# Fitting a nanobody around a tyrosine on a PqqD family protein

A tyrosine on a beta strand lay at the heart of this binding site, touched by all three of the starting nanobody's binding loops (CDRs) and by its framework. It belonged to the target, a PqqD family protein from Pleurocapsales, whose sequence here may represent a single domain.

Target sequence: MSIKITTNQSTTYKISQNHLYSEIADEAVILDLESGVYYGLNSVGVDIWQWLQQPQTKEKLLDLILEEYEVTPEQAEQDLQSILREMQAAKLLEVSEEEILN

Starting nanobody: QVQLVESGGGLVQAGGSLRLSCAASGRTFNIIATGWFRRAPGKEREFVATIFWKGESTFYTDSVKGRFTISRDHAKNTVSLQMNSLRPEDTAVYYCAAFGRPDPDSYLGRDMYWGQGTRVTVSA

Predicted complex (target, then binder):
Amino acid sequence: MSIKITTNQSTTYKISQNHLYSEIADEAVILDLESGVYYGLNSVGVDIWQWLQQPQTKEKLLDLILEEYEVTPEQAEQDLQSILREMQAAKLLEVSEEEILN
Amino acid sequence: QVQLVESGGGLVQAGGSLRLSCAASGRTFNIIATGWFRRAPGKEREFVATIFWKGESTFYTDSVKGRFTISRDHAKNTVSLQMNSLRPEDTAVYYCAAFGRPDPDSYLGRDMYWGQGTRVTVSA
Repeated sequence: MSIKITTNQSTTYKISQNHLYSEIADEAVILDLESGVYYGLNSVGVDIWQWLQQPQTKEKLLDLILEEYEVTPEQAEQDLQSILREMQAAKLLEVSEEEILN
Repeated sequence: QVQLVESGGGLVQAGGSLRLSCAASGRTFNIIATGWFRRAPGKEREFVATIFWKGESTFYTDSVKGRFTISRDHAKNTVSLQMNSLRPEDTAVYYCAAFGRPDPDSYLGRDMYWGQGTRVTVSA
């Protein structure tokens, strides 16, 4: 029997520890010490990065975005999913999740 | 759109010193960090030192702390790496890399430029 259901309701995200970070006005530059790659964050990315200094669920991050920015919930969710995927691919995130089977 | 030219490499005896320089030209107004990386024979490229331009915060890999100093000359758009107390293990091609300011429309950007490298050989 194959069960193919995942949920991110218990998923939390937090910035990993193996990097250098420097703010420049409302933007930032990161050096990932493991890969040796620099990354840049725009102003929205910086806010998300700062919130991720503590473990956060996707739902909480979405709430924070909607409180801070004048965007639709649909656009905010798309942007949030995109940046979390990019940060995870760059190994800038620690992700904890619980698998739920149906 | 940014060109980086390294200079200052060469042959030096262990215990000696060299000063590498990285000159940037082109559309340099967007550069916000510069770093030095090195590739020893048969090894992967590794991080050596970086300077973030605003605030001029510096960071070094552990094996070079206290021996290498990265610095920036604002007027010449150059970044230098002073390498003291050199060891044979420091033998490598040294690359300068620069990182450009992110696109305002991109949450996470990777706009990096690389020089062609300068060879440093440290003899016993």

Residues are numbered sequentially along each chain, not by an antibody scheme, which makes that tyrosine Tyr38. Around it, the target's strands offered hydrophobic side chains and backbone groups available for hydrogen bonding, while the nanobody's CDR3 reached across to the neighboring helices.

Every structure and every effect on binding described here was computed, not measured. A script chose the swaps, applying each trial's set to the current lead, the best design up to that point.

## Trial 1: R110A

Arg110, in the binder's CDR3, rested against target Tyr39. Cutting it back to alanine was predicted to be tolerated, without a gain, so the starting design remained the current lead. Alanine still reached Tyr39, suggesting that arginine's length and charge contributed little.

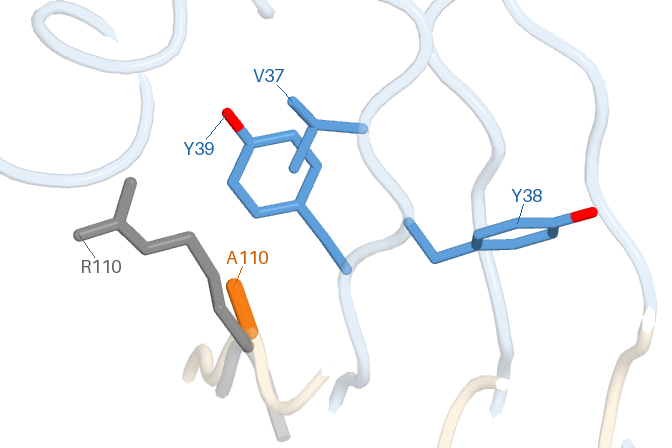
R110A beside target Val37, Tyr38 and Tyr39, with the old side chain in gray, the new one in orange and target residues in blue. Dashes in these pictures mark polar contacts in a single prediction; the text goes by what most predictions agree on, which may be fewer bonds.

## Trial 2: T50L + R101Y + Y107L

In CDR2, Thr50 touched target Leu31 and hydrogen-bonded to Tyr38. In CDR3, Arg101 formed a salt bridge with target Glu27, while Tyr107 paired backbones with target Asn42, touched Val44 and Ile83, and hydrogen-bonded to Asp79.

Computed binding went down, and the swaps were dropped. The nanobody could not be placed reliably. Losing polar side-chain interactions was a plausible cause, but no single swap could be blamed.

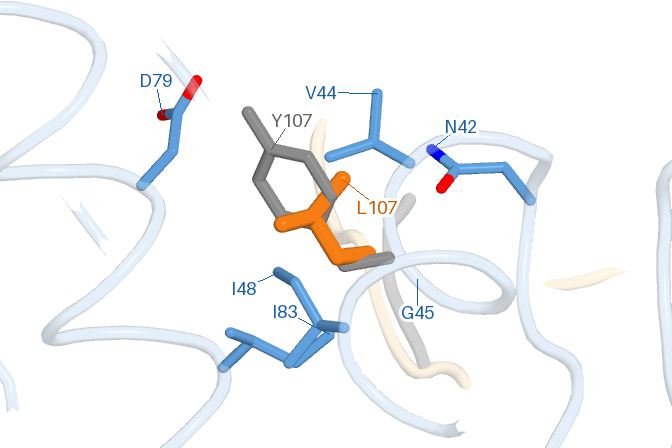
Y107L among target Asn42, Val44, Asp79 and Ile83.

## Trial 3: G35M + F59M + P104Y

The binder's Gly35 and Pro104 made backbone hydrogen bonds to target Tyr38 and Asn42, respectively, and its Phe59 leaned on target Leu20. This combination was predicted to impair binding and was set aside. No dependable arrangement emerged, so crowding from a methionine in place of glycine remained only a guess.

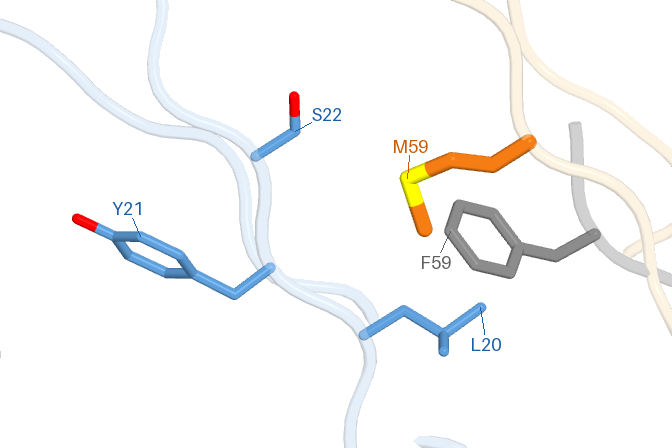
F59M near target Leu20, Tyr21 and Ser22.

## Trial 4: F52I + Y107P

Phe52 in CDR2 covered target Leu20, Ser22 and Val29, while binder Tyr107 lay against the helices. Predicted affinity hardly moved, and neither swap was kept.

Ile52 met target Ile24 and Val29. Pro107 gave up target Val44 and Asp79 but retained Ile83 and the backbone bond to Asn42. New packing of binder Thr50 on target Tyr38, and binder Pro102 on target Glu27, may have offset the losses.

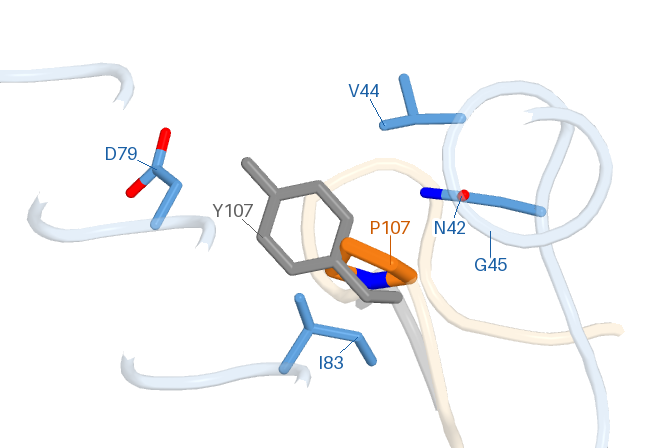
Y107P facing target Asn42, Val44, Asp79 and Ile83.

## Trial 5: Y107T

This time binder Tyr107, which touched target Val44, Asp79 and Ile83, changed alone. Computed binding stayed level, leaving the current lead in place. Threonine preserved the Asn42 backbone bond and the Ile83 contact, although binder Leu108 slipped off target Leu41. The aromatic ring and its hydrogen bond to Asp79 therefore appeared dispensable.

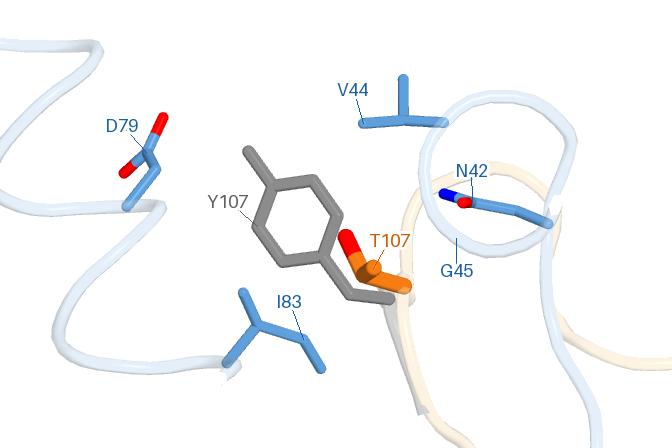
Y107T with target Asn42, Val44, Asp79 and Ile83.

## Trial 6: P102L + Y107P

Pro102 in CDR3 sat on target Gly40, and binder Tyr107 spanned target Asn42 and the helices. The pair was predicted to be neutral and was not adopted. Leu102 added target Leu41, binder Arg110 picked up target Val37, and Pro107 again held the backbone bond. Proline has no amide hydrogen to donate, so that bond presumably used its carbonyl.

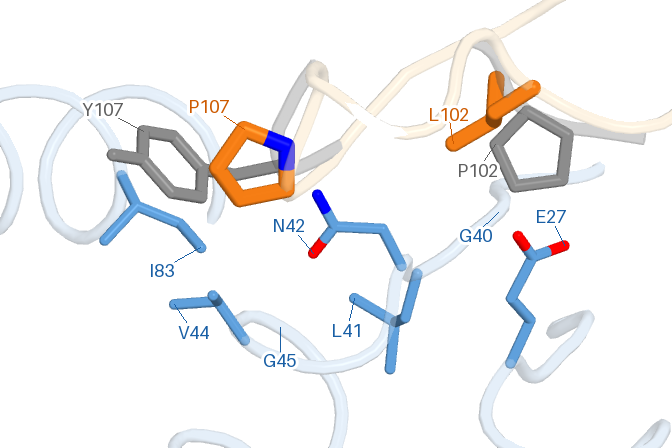
P102L + Y107P around target Gly40, Leu41, Asn42 and Ile83.

## Trial 7: L108F + M112Q

Leu108 in CDR3 occupied a largely hydrophobic pocket formed by target Tyr39, Leu41, Glu86, Met87 and Leu92. Further along the loop, Met112 lay over target Val37 and Tyr38. Predicted affinity increased, and this design became the current lead.

Phe108 kept the pocket contacts and also reached target Ile83 and Ala90. Gln112 preserved methionine's packing while hydrogen-bonding to the backbone of target Gly36 and Tyr38. A fuller pocket, an amide suited to exposed backbone, or both could explain the gain.

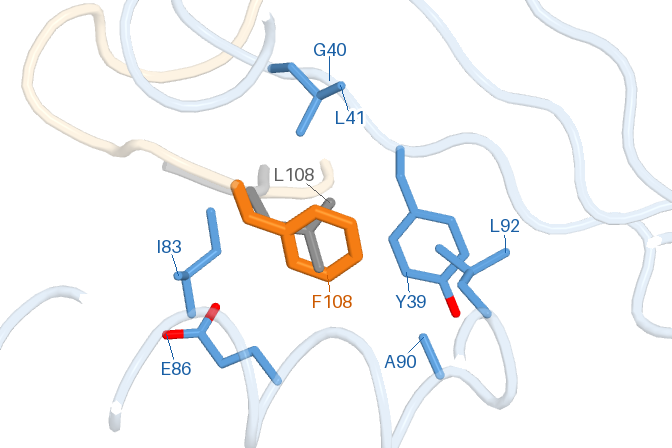
L108F amid target Tyr39, Leu41, Ile83, Glu86, Ala90 and Leu92.

## Trial 8: Q112I

Isoleucine replaced the binder's new Gln112, which had bonded to the backbone of target Gly36 and Tyr38. Computed binding fell sharply, so glutamine stayed. The resulting complex was too uncertain to interpret. Isoleucine's side chain cannot form those hydrogen bonds, but the original methionine had lacked them too, so branching close to the backbone may have added a problem of shape.

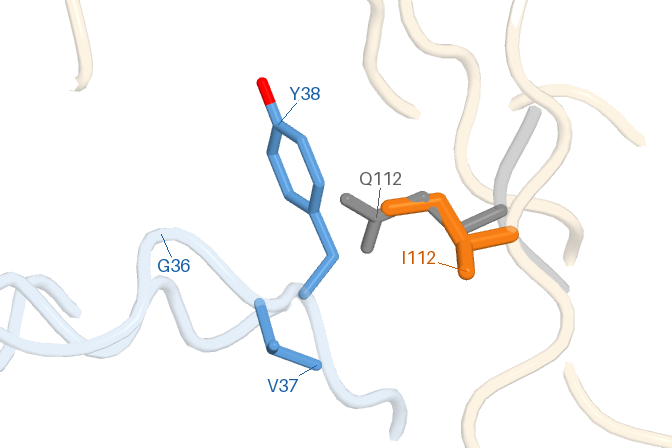
Q112I next to target Gly36, Val37 and Tyr38.

## Trial 9: F99W + Y107L

Phe99 in CDR3 contacted target Val29, Tyr38, Tyr39 and Gly40, while binder Tyr107 held its backbone bond to target Asn42. The swaps were predicted to be severely damaging and were discarded.

Trp99 touched the same residues, but Leu107 lost the Asn42 bond, and binder Phe52 pulled away from target Leu20 and Tyr38. The larger ring may have wedged the surfaces apart, or leucine may have shifted the loop.

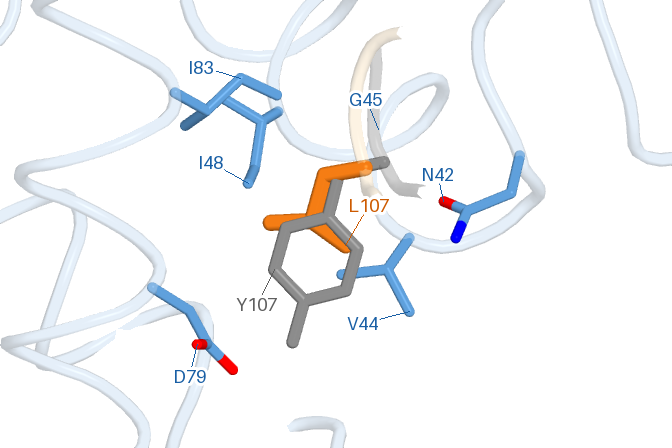
Y107L alongside target Asn42, Val44, Asp79 and Ile83.

## Trial 10: G35I + F108Y + Q112V

On the binder, Gly35 bonded to target Tyr38, Phe108 filled the pocket, and Gln112 engaged the target's backbone. Predicted affinity decreased steeply, and the current lead stood.

There was no trustworthy structure to inspect. Valine shares the branched, nonpolar character of the isoleucine tried at 112, though added bulk at 35 or a hydroxyl in the pocket could also have hurt.

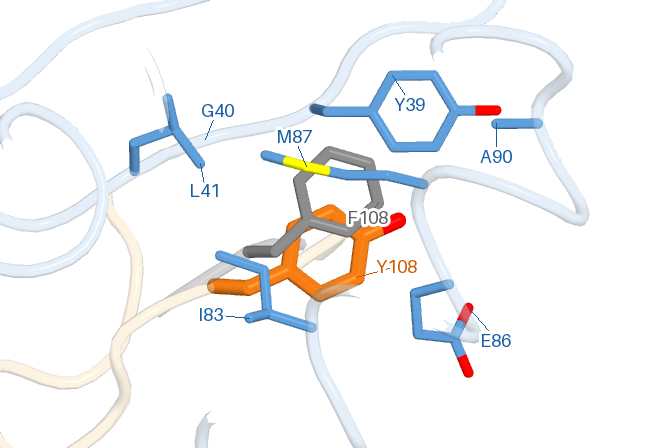
F108Y surrounded by target Tyr39, Leu41, Ile83, Glu86 and Met87.

## Trial 11: F99L

Binder Phe99, lying across target Val29 and the stretch from Tyr38 to Gly40, became leucine. This was predicted to improve binding and was carried forward.

Leu99 itself touched only target Tyr38 and Tyr39. In CDR2, however, Trp53 gained a hydrogen bond to target Ser22 and contacts with Ile24 and Glu27, while binder Lys54 left Ile24. A smaller residue at 99 may have let the neighboring loop settle, a reading consistent with the tryptophan trial.

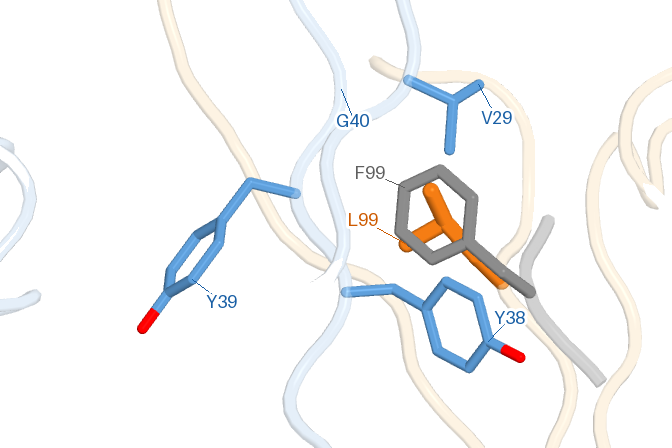
F99L against target Val29, Tyr38, Tyr39 and Gly40.

## Trial 12: K54G + Y107A + R110T

Binder Lys54 now had no consistent partner, Tyr107 still lay against target Asn42 and the helices, and Arg110 touched target Val37 and Tyr39. Computed binding went up, and all three swaps entered the current lead.

Thr110 kept Tyr39 and hydrogen-bonded to the backbone of target Tyr38. Ala107 retained the Asn42 bond and touched target Val44. Gly54 only grazed target Ile24, and binder Trp53 lost its recent contacts. Threonine's new bond was an attractive explanation, but that swap was never tested alone.

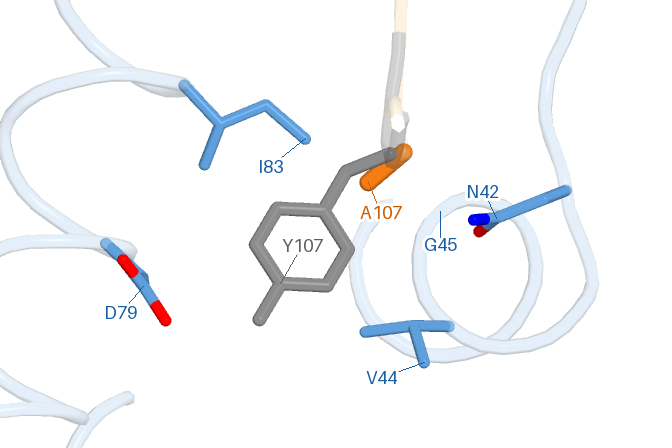
Y107A opposite target Asn42, Val44, Asp79 and Ile83.

## Trial 13: S106K

Ser106 in CDR3 used its backbone to hydrogen-bond to target Asn42. Lysine left predicted affinity about the same, so the current lead did not change. The bond persisted, probably because it asked little of the side chain.

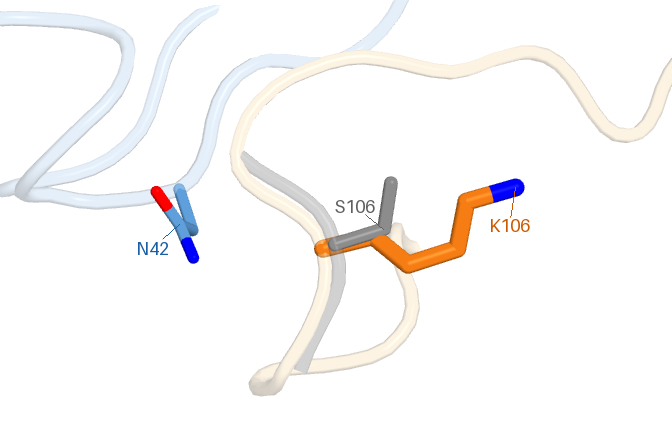
S106K beside target Asn42.

## Trial 14: S57R

Ser57 in CDR2 just brushed target Ser22. Arginine was predicted to be tolerated but offered no advantage and was left out. It did hydrogen-bond to the backbone of target Tyr21, a benefit perhaps canceled by the cost of pinning down a long, charged side chain.

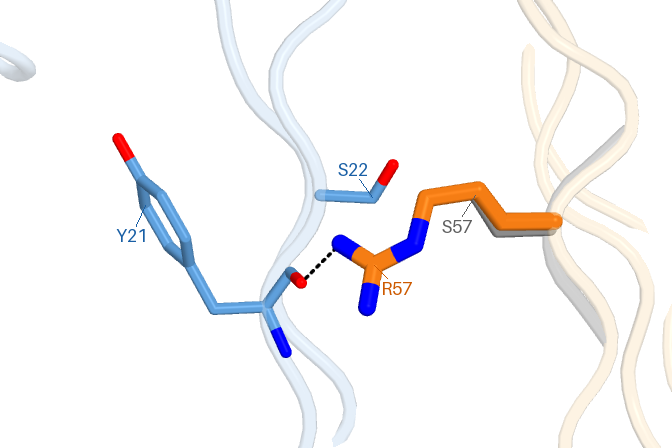
S57R near target Tyr21 and Ser22.

## Trial 15: F52I + P102I + S106K

Binder Phe52 now spread over target Leu20, Ser22, Val29, Leu31 and Tyr38. In CDR3, Pro102 touched target Gly40 and Ser106 bonded to target Asn42. Together the swaps were computed to be favorable, and they were kept.

Ile102 and Lys106 preserved their predecessors' contacts. Ile52 touched only Ser22 and Val29, and binder Leu99 lost target Tyr39, but binder Trp53 returned to target Ile24 and Ser22, bonding to the latter's backbone. Isoleucine at 52 may have made room for it. Still, F52I and S106K had both appeared in neutral trials, so the gain could have depended on P102I or on the combined context.

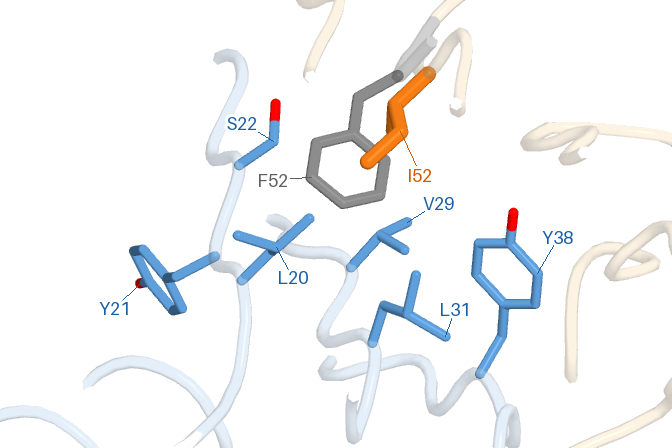
F52I over target Leu20, Ser22, Val29, Leu31 and Tyr38.

## Trial 16: R101S + G109E + Q112Y

Within CDR3, Arg101 formed the salt bridge to target Glu27, Gly109 paired backbones with target Gly40, and Gln112 bonded to target Gly36 and Tyr38. The set was computed to be strongly unfavorable and was rejected.

Ser101 found no lasting partner, Tyr112 packed without glutamine's hydrogen bonds, and binder Trp53 left target Ser22 and Ile24. Glu109 kept its backbone bond. The lost polar interactions likely outweighed new contacts from binder Thr34 to target Tyr38 and from binder Ile102 to target Glu27 and Leu41.

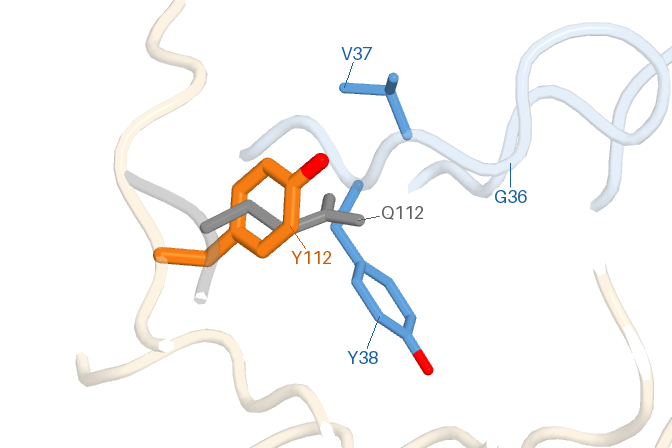
Q112Y along target Gly36, Val37 and Tyr38.

## The final design and what the target wants

The best design came from trial 15, with predicted binding far above that of the start. It carried F52I + K54G + F99L + P102I + S106K + Y107A + L108F + R110T + M112Q.

Final nanobody: QVQLVESGGGLVQAGGSLRLSCAASGRTFNIIATGWFRRAPGKEREFVATIIWGGESTFYTDSVKGRFTISRDHAKNTVSLQMNSLRPEDTAVYYCAALGRIDPDKAFGTDQYWGQGTRVTVSA

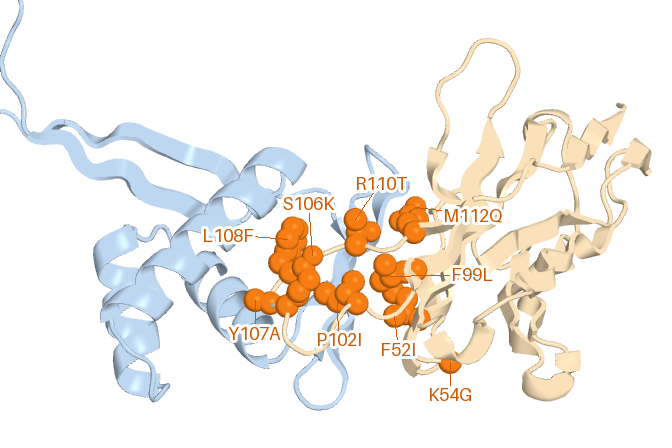
The final complex, with the target in pale blue, the binder in pale orange and side chains that differ from the start as orange spheres.

The predictions favored a CDR3 that followed the target from Gly36 to Asn42 with hydrogen bonds. These came from the binder's backbone at 104, 106, 107 and 109, and from polar side chains at 110 and 112, with the clearest evidence for glutamine at 112. Phenylalanine at 108 suited the hydrophobic pocket, although its contribution was never isolated.

The favored designs also kept binder Gly35 and Thr50 against target Tyr38, Arg101 opposite target Glu27, and framework Phe37 and Phe47 on the target's strands. Moderate hydrophobic size was preferred at binder position 99, and possibly at 52, where it accompanied closer contact by Trp53. A small residue sufficed at 107 when the backbone bond survived.

Above all, the predictions argued against trading Gln112 for a branched hydrophobic residue. More tentatively, since these swaps came in groups, they discouraged bulk at 35, tryptophan at 99, leucine at 107, tyrosine at 108 or 112, and giving up the salt bridge at 101.